Side-chain swaps in a minibinder against an acidic leucine-rich nuclear phosphoprotein 32 family member

The binder covers a surface that runs from the N-terminal helix of this vertebrate protein, across the strands and loops of its leucine-rich repeats, to its acidic tail. Carboxylates dominate the surface, with a few exposed phenylalanines among them. All structures and binding effects described here are model predictions, not experimental findings.

Target sequence: MEMKKRINLELRNQAPEEVTELVLDNCKSSNGEIEGLNDSFKELEFLSMANVQLTSLAKLPTLSKLRKLELSDNIISGGLEVLAEKCPNLTHLNLSGNKIKDLGTIEPLQNLKNLKSLDLFNCEITNLEDYRDSIFDLLQQITYLDGFDQEDNEAPDSEDDDDEGKFLK

Starting binder, 69 residues: SIRRLIKFLIQQVRYVKWILRRLKREYRYLKKHRGSSGVAEAIRRQIIFYQKLLNFIRRLVRYLRRLLQ

The binder's first helix carries the interface positions up to 33, and its second carries those from 44 onward. Each design makes two swaps in the current lead, initially the starting binder, and is compared with it. Swaps are discarded unless the design becomes the lead.

The first design swaps R to Y at position 14 and K to A at position 24, and predicted binding is much poorer. Y14 hydrogen-bonds to target D119 but gives up the arginine's contact with target F148 and its bond to the target's D146 backbone. Alanine is too short to reach target E164 and F167 as K24 does.

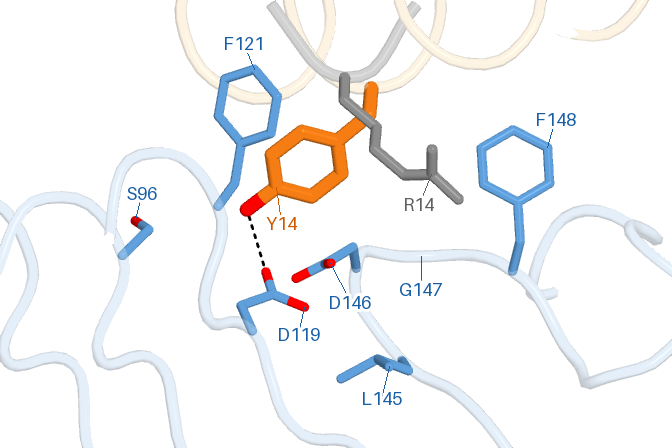
R to Y at position 14 near target D119, F121, D146 and F148, with the old side chain gray, the new one orange and target residues blue. These views use one predicted model apiece and draw its polar contacts as dashes; the description keeps to bonds found in a majority of the models.

With K to V at position 17 and R to L at position 21, modelled affinity worsens. The lysine's salt bridges to target E154 and D160 disappear, as does the arginine's to target D119. The binder shifts pose, L21 only grazing target D25, A50 and E70. Greasy side chains probably suit these acidic surroundings poorly.

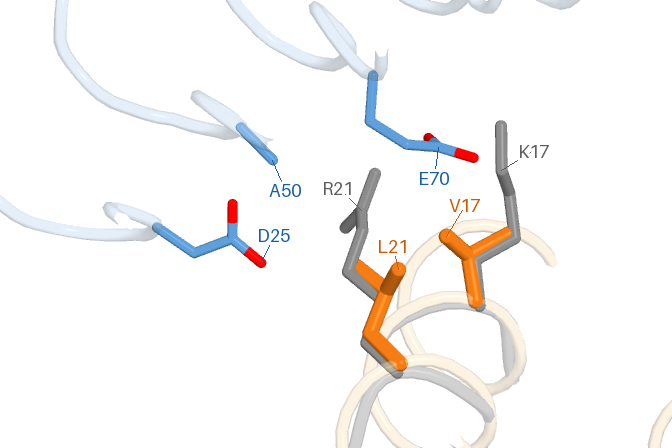
R to L at position 21 and K to V at position 17, with target D25, A50 and E70 and the old binder overlaid on the new pose.

Should the binder carry I to Y at position 10 and Y to F at position 29, its predicted affinity falls sharply. Y10 still lies against target F148 and D152 and adds a backbone hydrogen bond to the latter, while F29 keeps target R6 and adds L9. Binder Y15 leaves target F121, but the contacts hardly explain so large a drop.

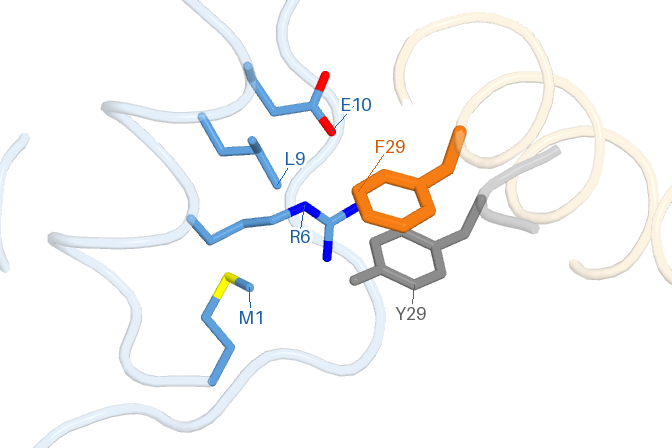
Y to F at position 29, with target M1, R6, L9 and E10.

The result for R to D at position 14 with R to N at position 21 is far weaker computed binding. In an altered pose, D14 merely brushes target N122 and N21 has no lasting partner. The design trades two positive charges for one negative, which an acidic target likely repels.

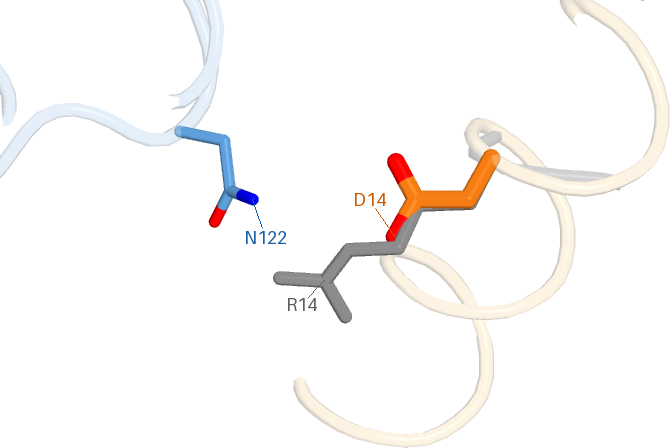
R to D at position 14 beside target N122, with the old binder overlaid on the new pose.

After R to L at position 14 and Y to H at position 29, predicted affinity is much worse. Leucine keeps the arginine's contacts with target F121, D146 and F148, without the backbone hydrogen bond. H29 leaves target R6, and neighboring binder H33 loses target L9 and E10. Either site could be responsible.

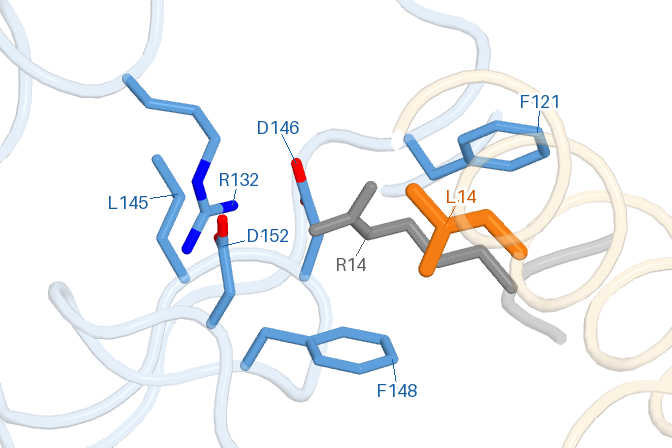
R to L at position 14, with target F121, R132, D146 and F148.

If the binder takes I to R at position 10 and I to L at position 48, expected affinity drops steeply. R10 retains target F148 and adds a salt bridge and backbone bond to target D152, while L48 only skims target L168. Binder R21 loses target D119. Extra positive charge thus does not guarantee a gain.

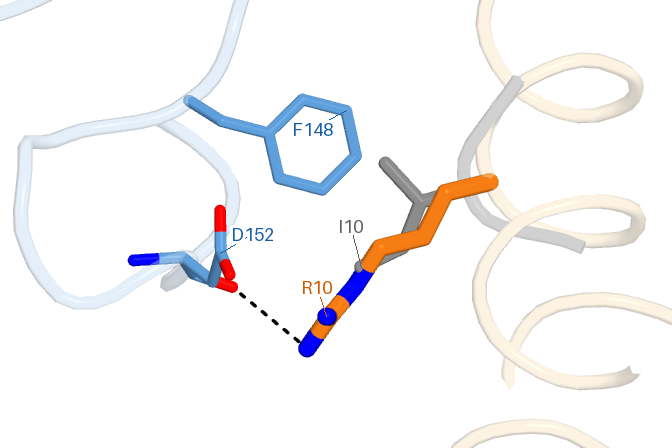
I to R at position 10, with target F148 and D152.

Pairing I to F at position 47 with R to P at position 58 gives much poorer predicted binding. No reliable complex emerges, so the new contacts are unknown. In the lead, I47 lightly touches target F167 and R58 forms salt bridges with target E154 and D157. Proline removes that charge and may also disrupt the second helix.

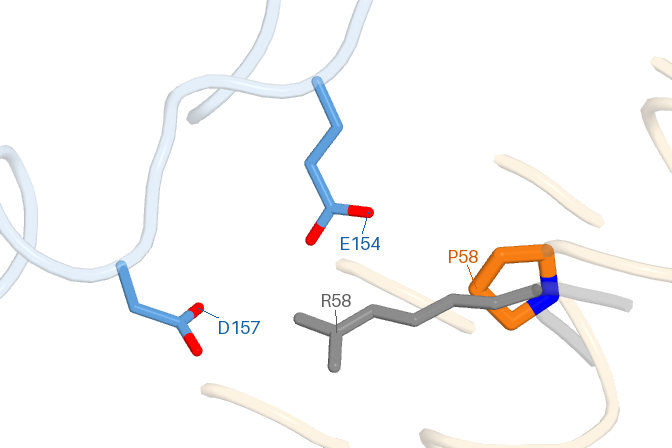
R to P at position 58, overlaid on the earlier pose with target E154 and D157.

For R to E at position 58 and R to M at position 65, modelled affinity worsens greatly. The binder's placement is again uncertain. Glutamate would put a negative charge opposite target E154 and D157, and methionine cannot donate the hydrogen bond that R65 makes to the target's D152 backbone.

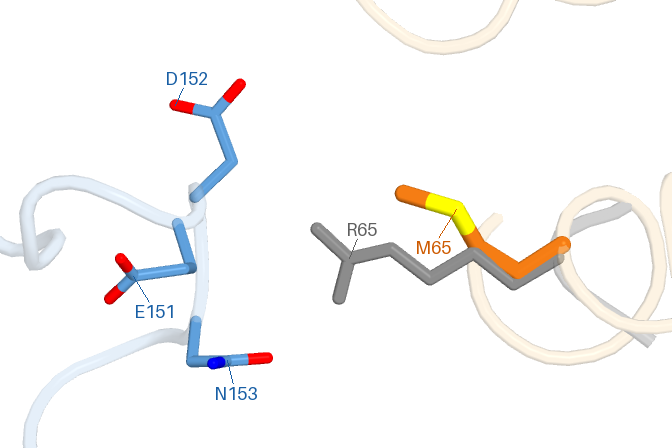
R to M at position 65, overlaid on the earlier pose with target E151, D152 and N153.

Given K to S at position 17 and R to K at position 65, predicted affinity falls. K65 preserves the bond to the target's D152 backbone and adds one to N153. S17 loses the salt bridges to target E154 and D160, and binder R58 releases target D157. Weaker pairing with the tail is a plausible cause.

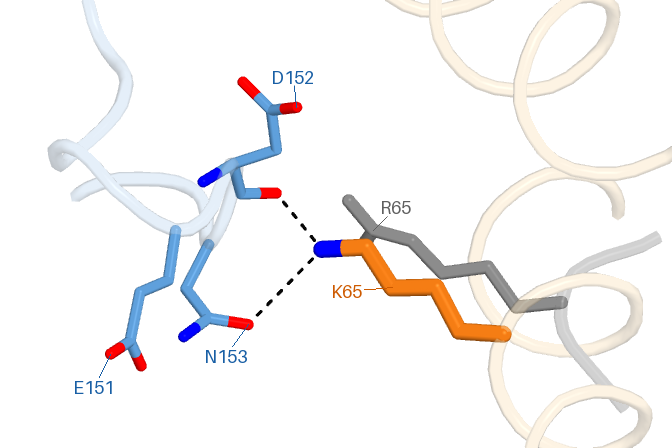
R to K at position 65, with target E151, D152 and N153.

The combination of R to Q at position 21 and Y to P at position 29 leaves computed binding about the same, and the lead stays. Q21 replaces the salt bridge to target D119 with hydrogen bonds to target S72, N94 and S96. P29 loses target R6, while binder R44 and I48 gain target F167. These changes may offset one another.

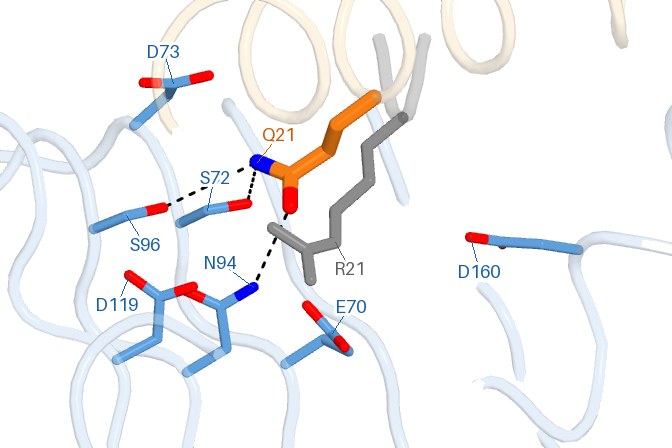
R to Q at position 21, with target S72, N94, S96 and D119.

With R to Y at position 14 and R to W at position 28, predicted affinity is far worse. W28 lies against target F167, as the arginine does. Y14 touches target F121 and D146 but again misses F148, and binder Y15 loses target F121, suggesting that a ring fits position 14 badly.

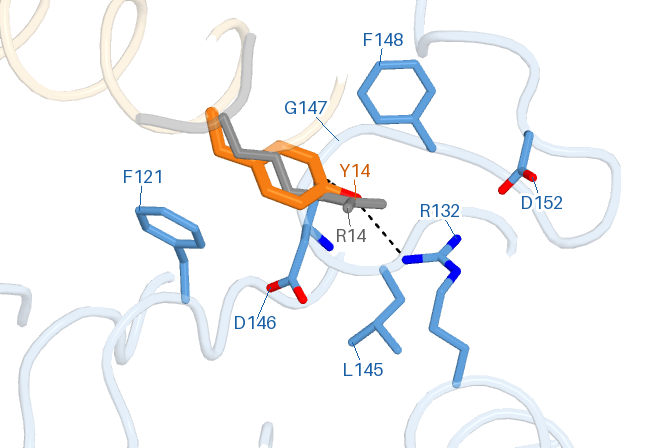
R to Y at position 14, with target F121, D146 and F148.

Should the binder carry R to W at position 14 and R to Q at position 25, expected affinity falls sharply. The model cannot place it with confidence. Tryptophan may be too bulky beside target F121 and F148, and glutamine cannot reproduce the salt bridges from R25 to target D25, E70 and D73.

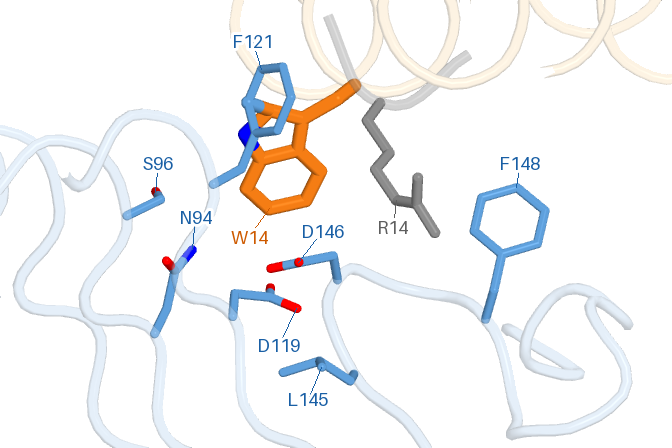
R to W at position 14, with target D119, F121, D146 and F148.

Swapping R to I at position 14 and R to Q at position 22 yields poorer predicted binding. I14 keeps target F121, D146 and F148, but not the backbone hydrogen bond. At target D73, Q22 makes only a hydrogen bond where arginine makes a salt bridge, and the bond from binder W18 disappears.

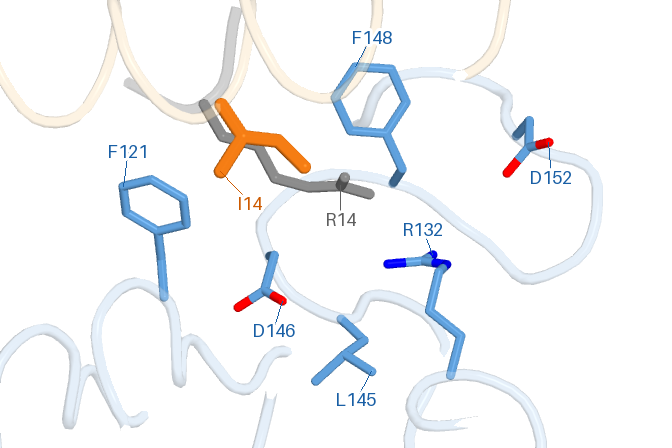
R to I at position 14, with target F121, R132, D146 and F148.

For V to I at position 13 and R to I at position 14, modelled affinity improves, and this design becomes the current lead. I13 meets target F148, as valine does, with a slightly larger side chain. I14 covers target F121, D146 and F148 without placing a positive charge near target R132. Since the preceding design also has I14, the difference between them lies in gaining I13, keeping R22, or both.

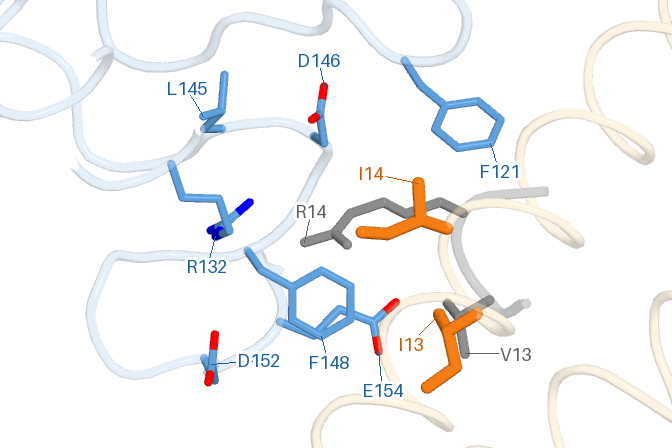
V to I at position 13 and R to I at position 14, with target F121, R132, D146 and F148.

If the binder takes K to R at position 31 and Q to Y at position 51, predicted affinity holds about steady, and the lead stays. Neither residue at 31 engages the target. Y51 keeps the glutamine's contact with target E164, adds F167 and L168, and hydrogen-bonds to target D163 and the D160 backbone. The tail may be too mobile to reward these additions.

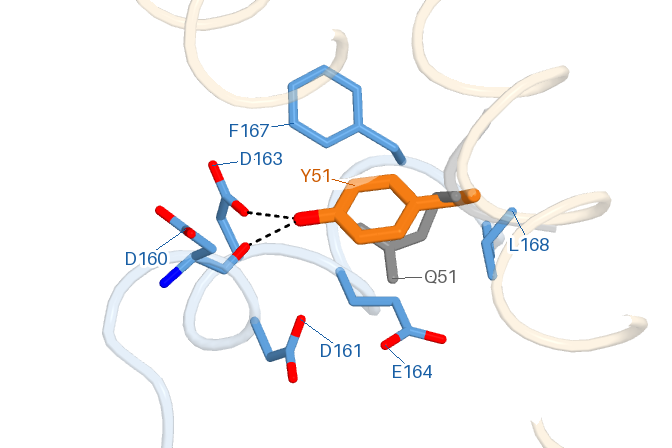
Q to Y at position 51, with target D160, D163, E164, F167 and L168.

The outcome of R to T at both positions 22 and 65 is much poorer computed binding. The salt bridge to target D73 and the bond to the target's D152 backbone vanish, and the binder settles differently. Threonine is probably too short to replace either arginine.

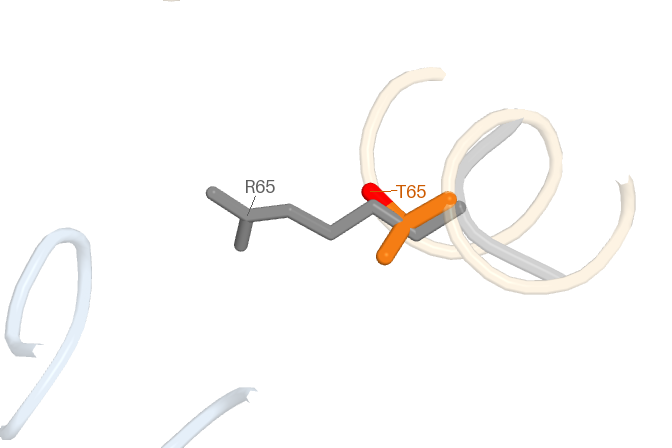
R to T at position 65, with the old binder overlaid on the new pose and no target residue near enough to draw.

After W to Y at position 18 and R to S at position 25, predicted affinity improves, and this design becomes the current lead. Tryptophan rests against target F121 and N122, whereas tyrosine keeps F121, adds S96 and hydrogen-bonds to D73 and N122. S25 hydrogen-bonds to target D25, and binder R21 leaves target D119 to take over the former R25 partners, target S72 and D73. The smaller residues may allow a better polar network, though neither swap is tested alone.

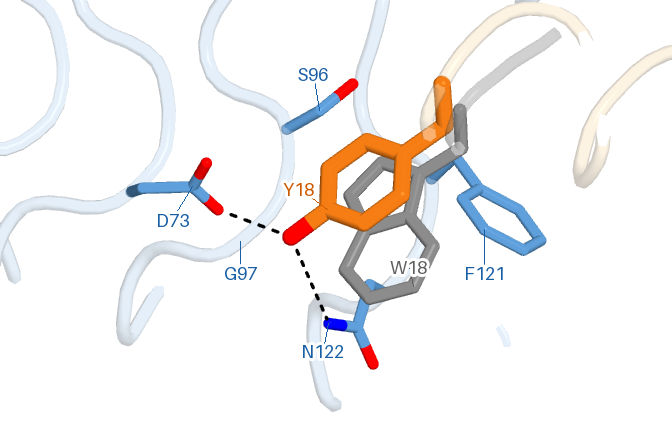
W to Y at position 18, with target D73, S96, F121 and N122.

Given I to T at position 10 and I to L at position 47, expected affinity falls steeply. T10 keeps target F148 but loses D152, as binder K7 loses its salt bridge to that residue. L47 and binder I48 both come away from target F167. Packing appears to loosen at both phenylalanines.

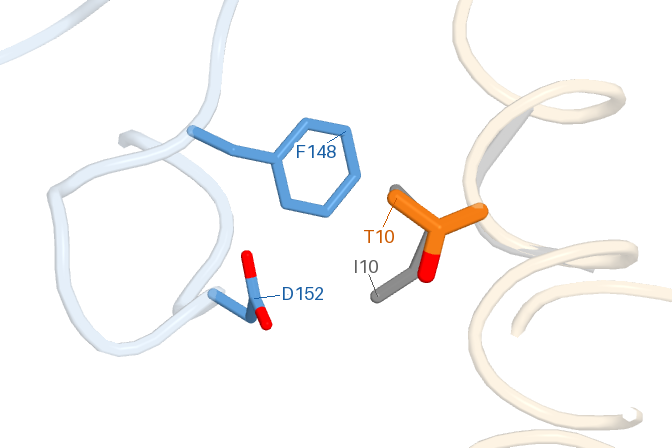
I to T at position 10, with target F148 and D152.

Combining I to Y at position 10 with R to N at position 28 gives far poorer predicted binding. Position 28 contacts the tail only faintly before and after. Y10 keeps target F148 and D152 and again bonds to the D152 backbone, but binder K7, I14 and Y18 lose target D152, D146 and S96, respectively. The larger ring may unsettle the helix's fit.

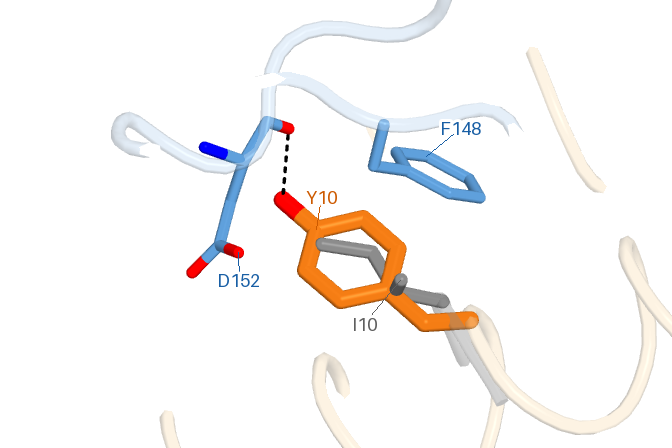
I to Y at position 10, with target F148 and D152.

The best design overall carries V to I at position 13, R to I at 14, W to Y at 18 and R to S at 25. It is predicted to bind better than the start, with a confidently modelled interface.

Final sequence: SIRRLIKFLIQQIIYVKYILRRLKSEYRYLKKHRGSSGVAEAIRRQIIFYQKLLNFIRRLVRYLRRLLQ

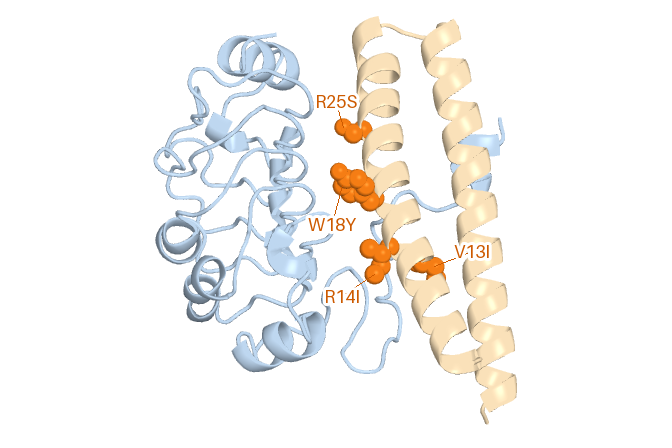
The final complex, with the target pale blue, the binder pale orange and the side chains that differ from the start as orange spheres.

The predictions favor a compact hydrophobic cluster of binder I10, I13 and I14 over target F148 and F121, followed by Y18, whose ring and hydroxyl link target F121, D73 and N122. Around this core they favor basic residues: binder K17 and R58 toward target E154, R22 toward D73, and R65 toward the D152 backbone. Position 21 suits a long polar side chain, and position 25 accepts a small hydrogen-bonding one alongside Y18. Binder Y27, I47 and I48 meet target F167, although enlarging the tail contact from position 51 brings no predicted gain.

Because swaps come in pairs, individual preferences remain inferences. On that basis, the predictions disfavor replacing I10, putting rings or aspartate at position 14, removing the positive charge at 17, 22 or 58, and placing an uncharged residue at 65.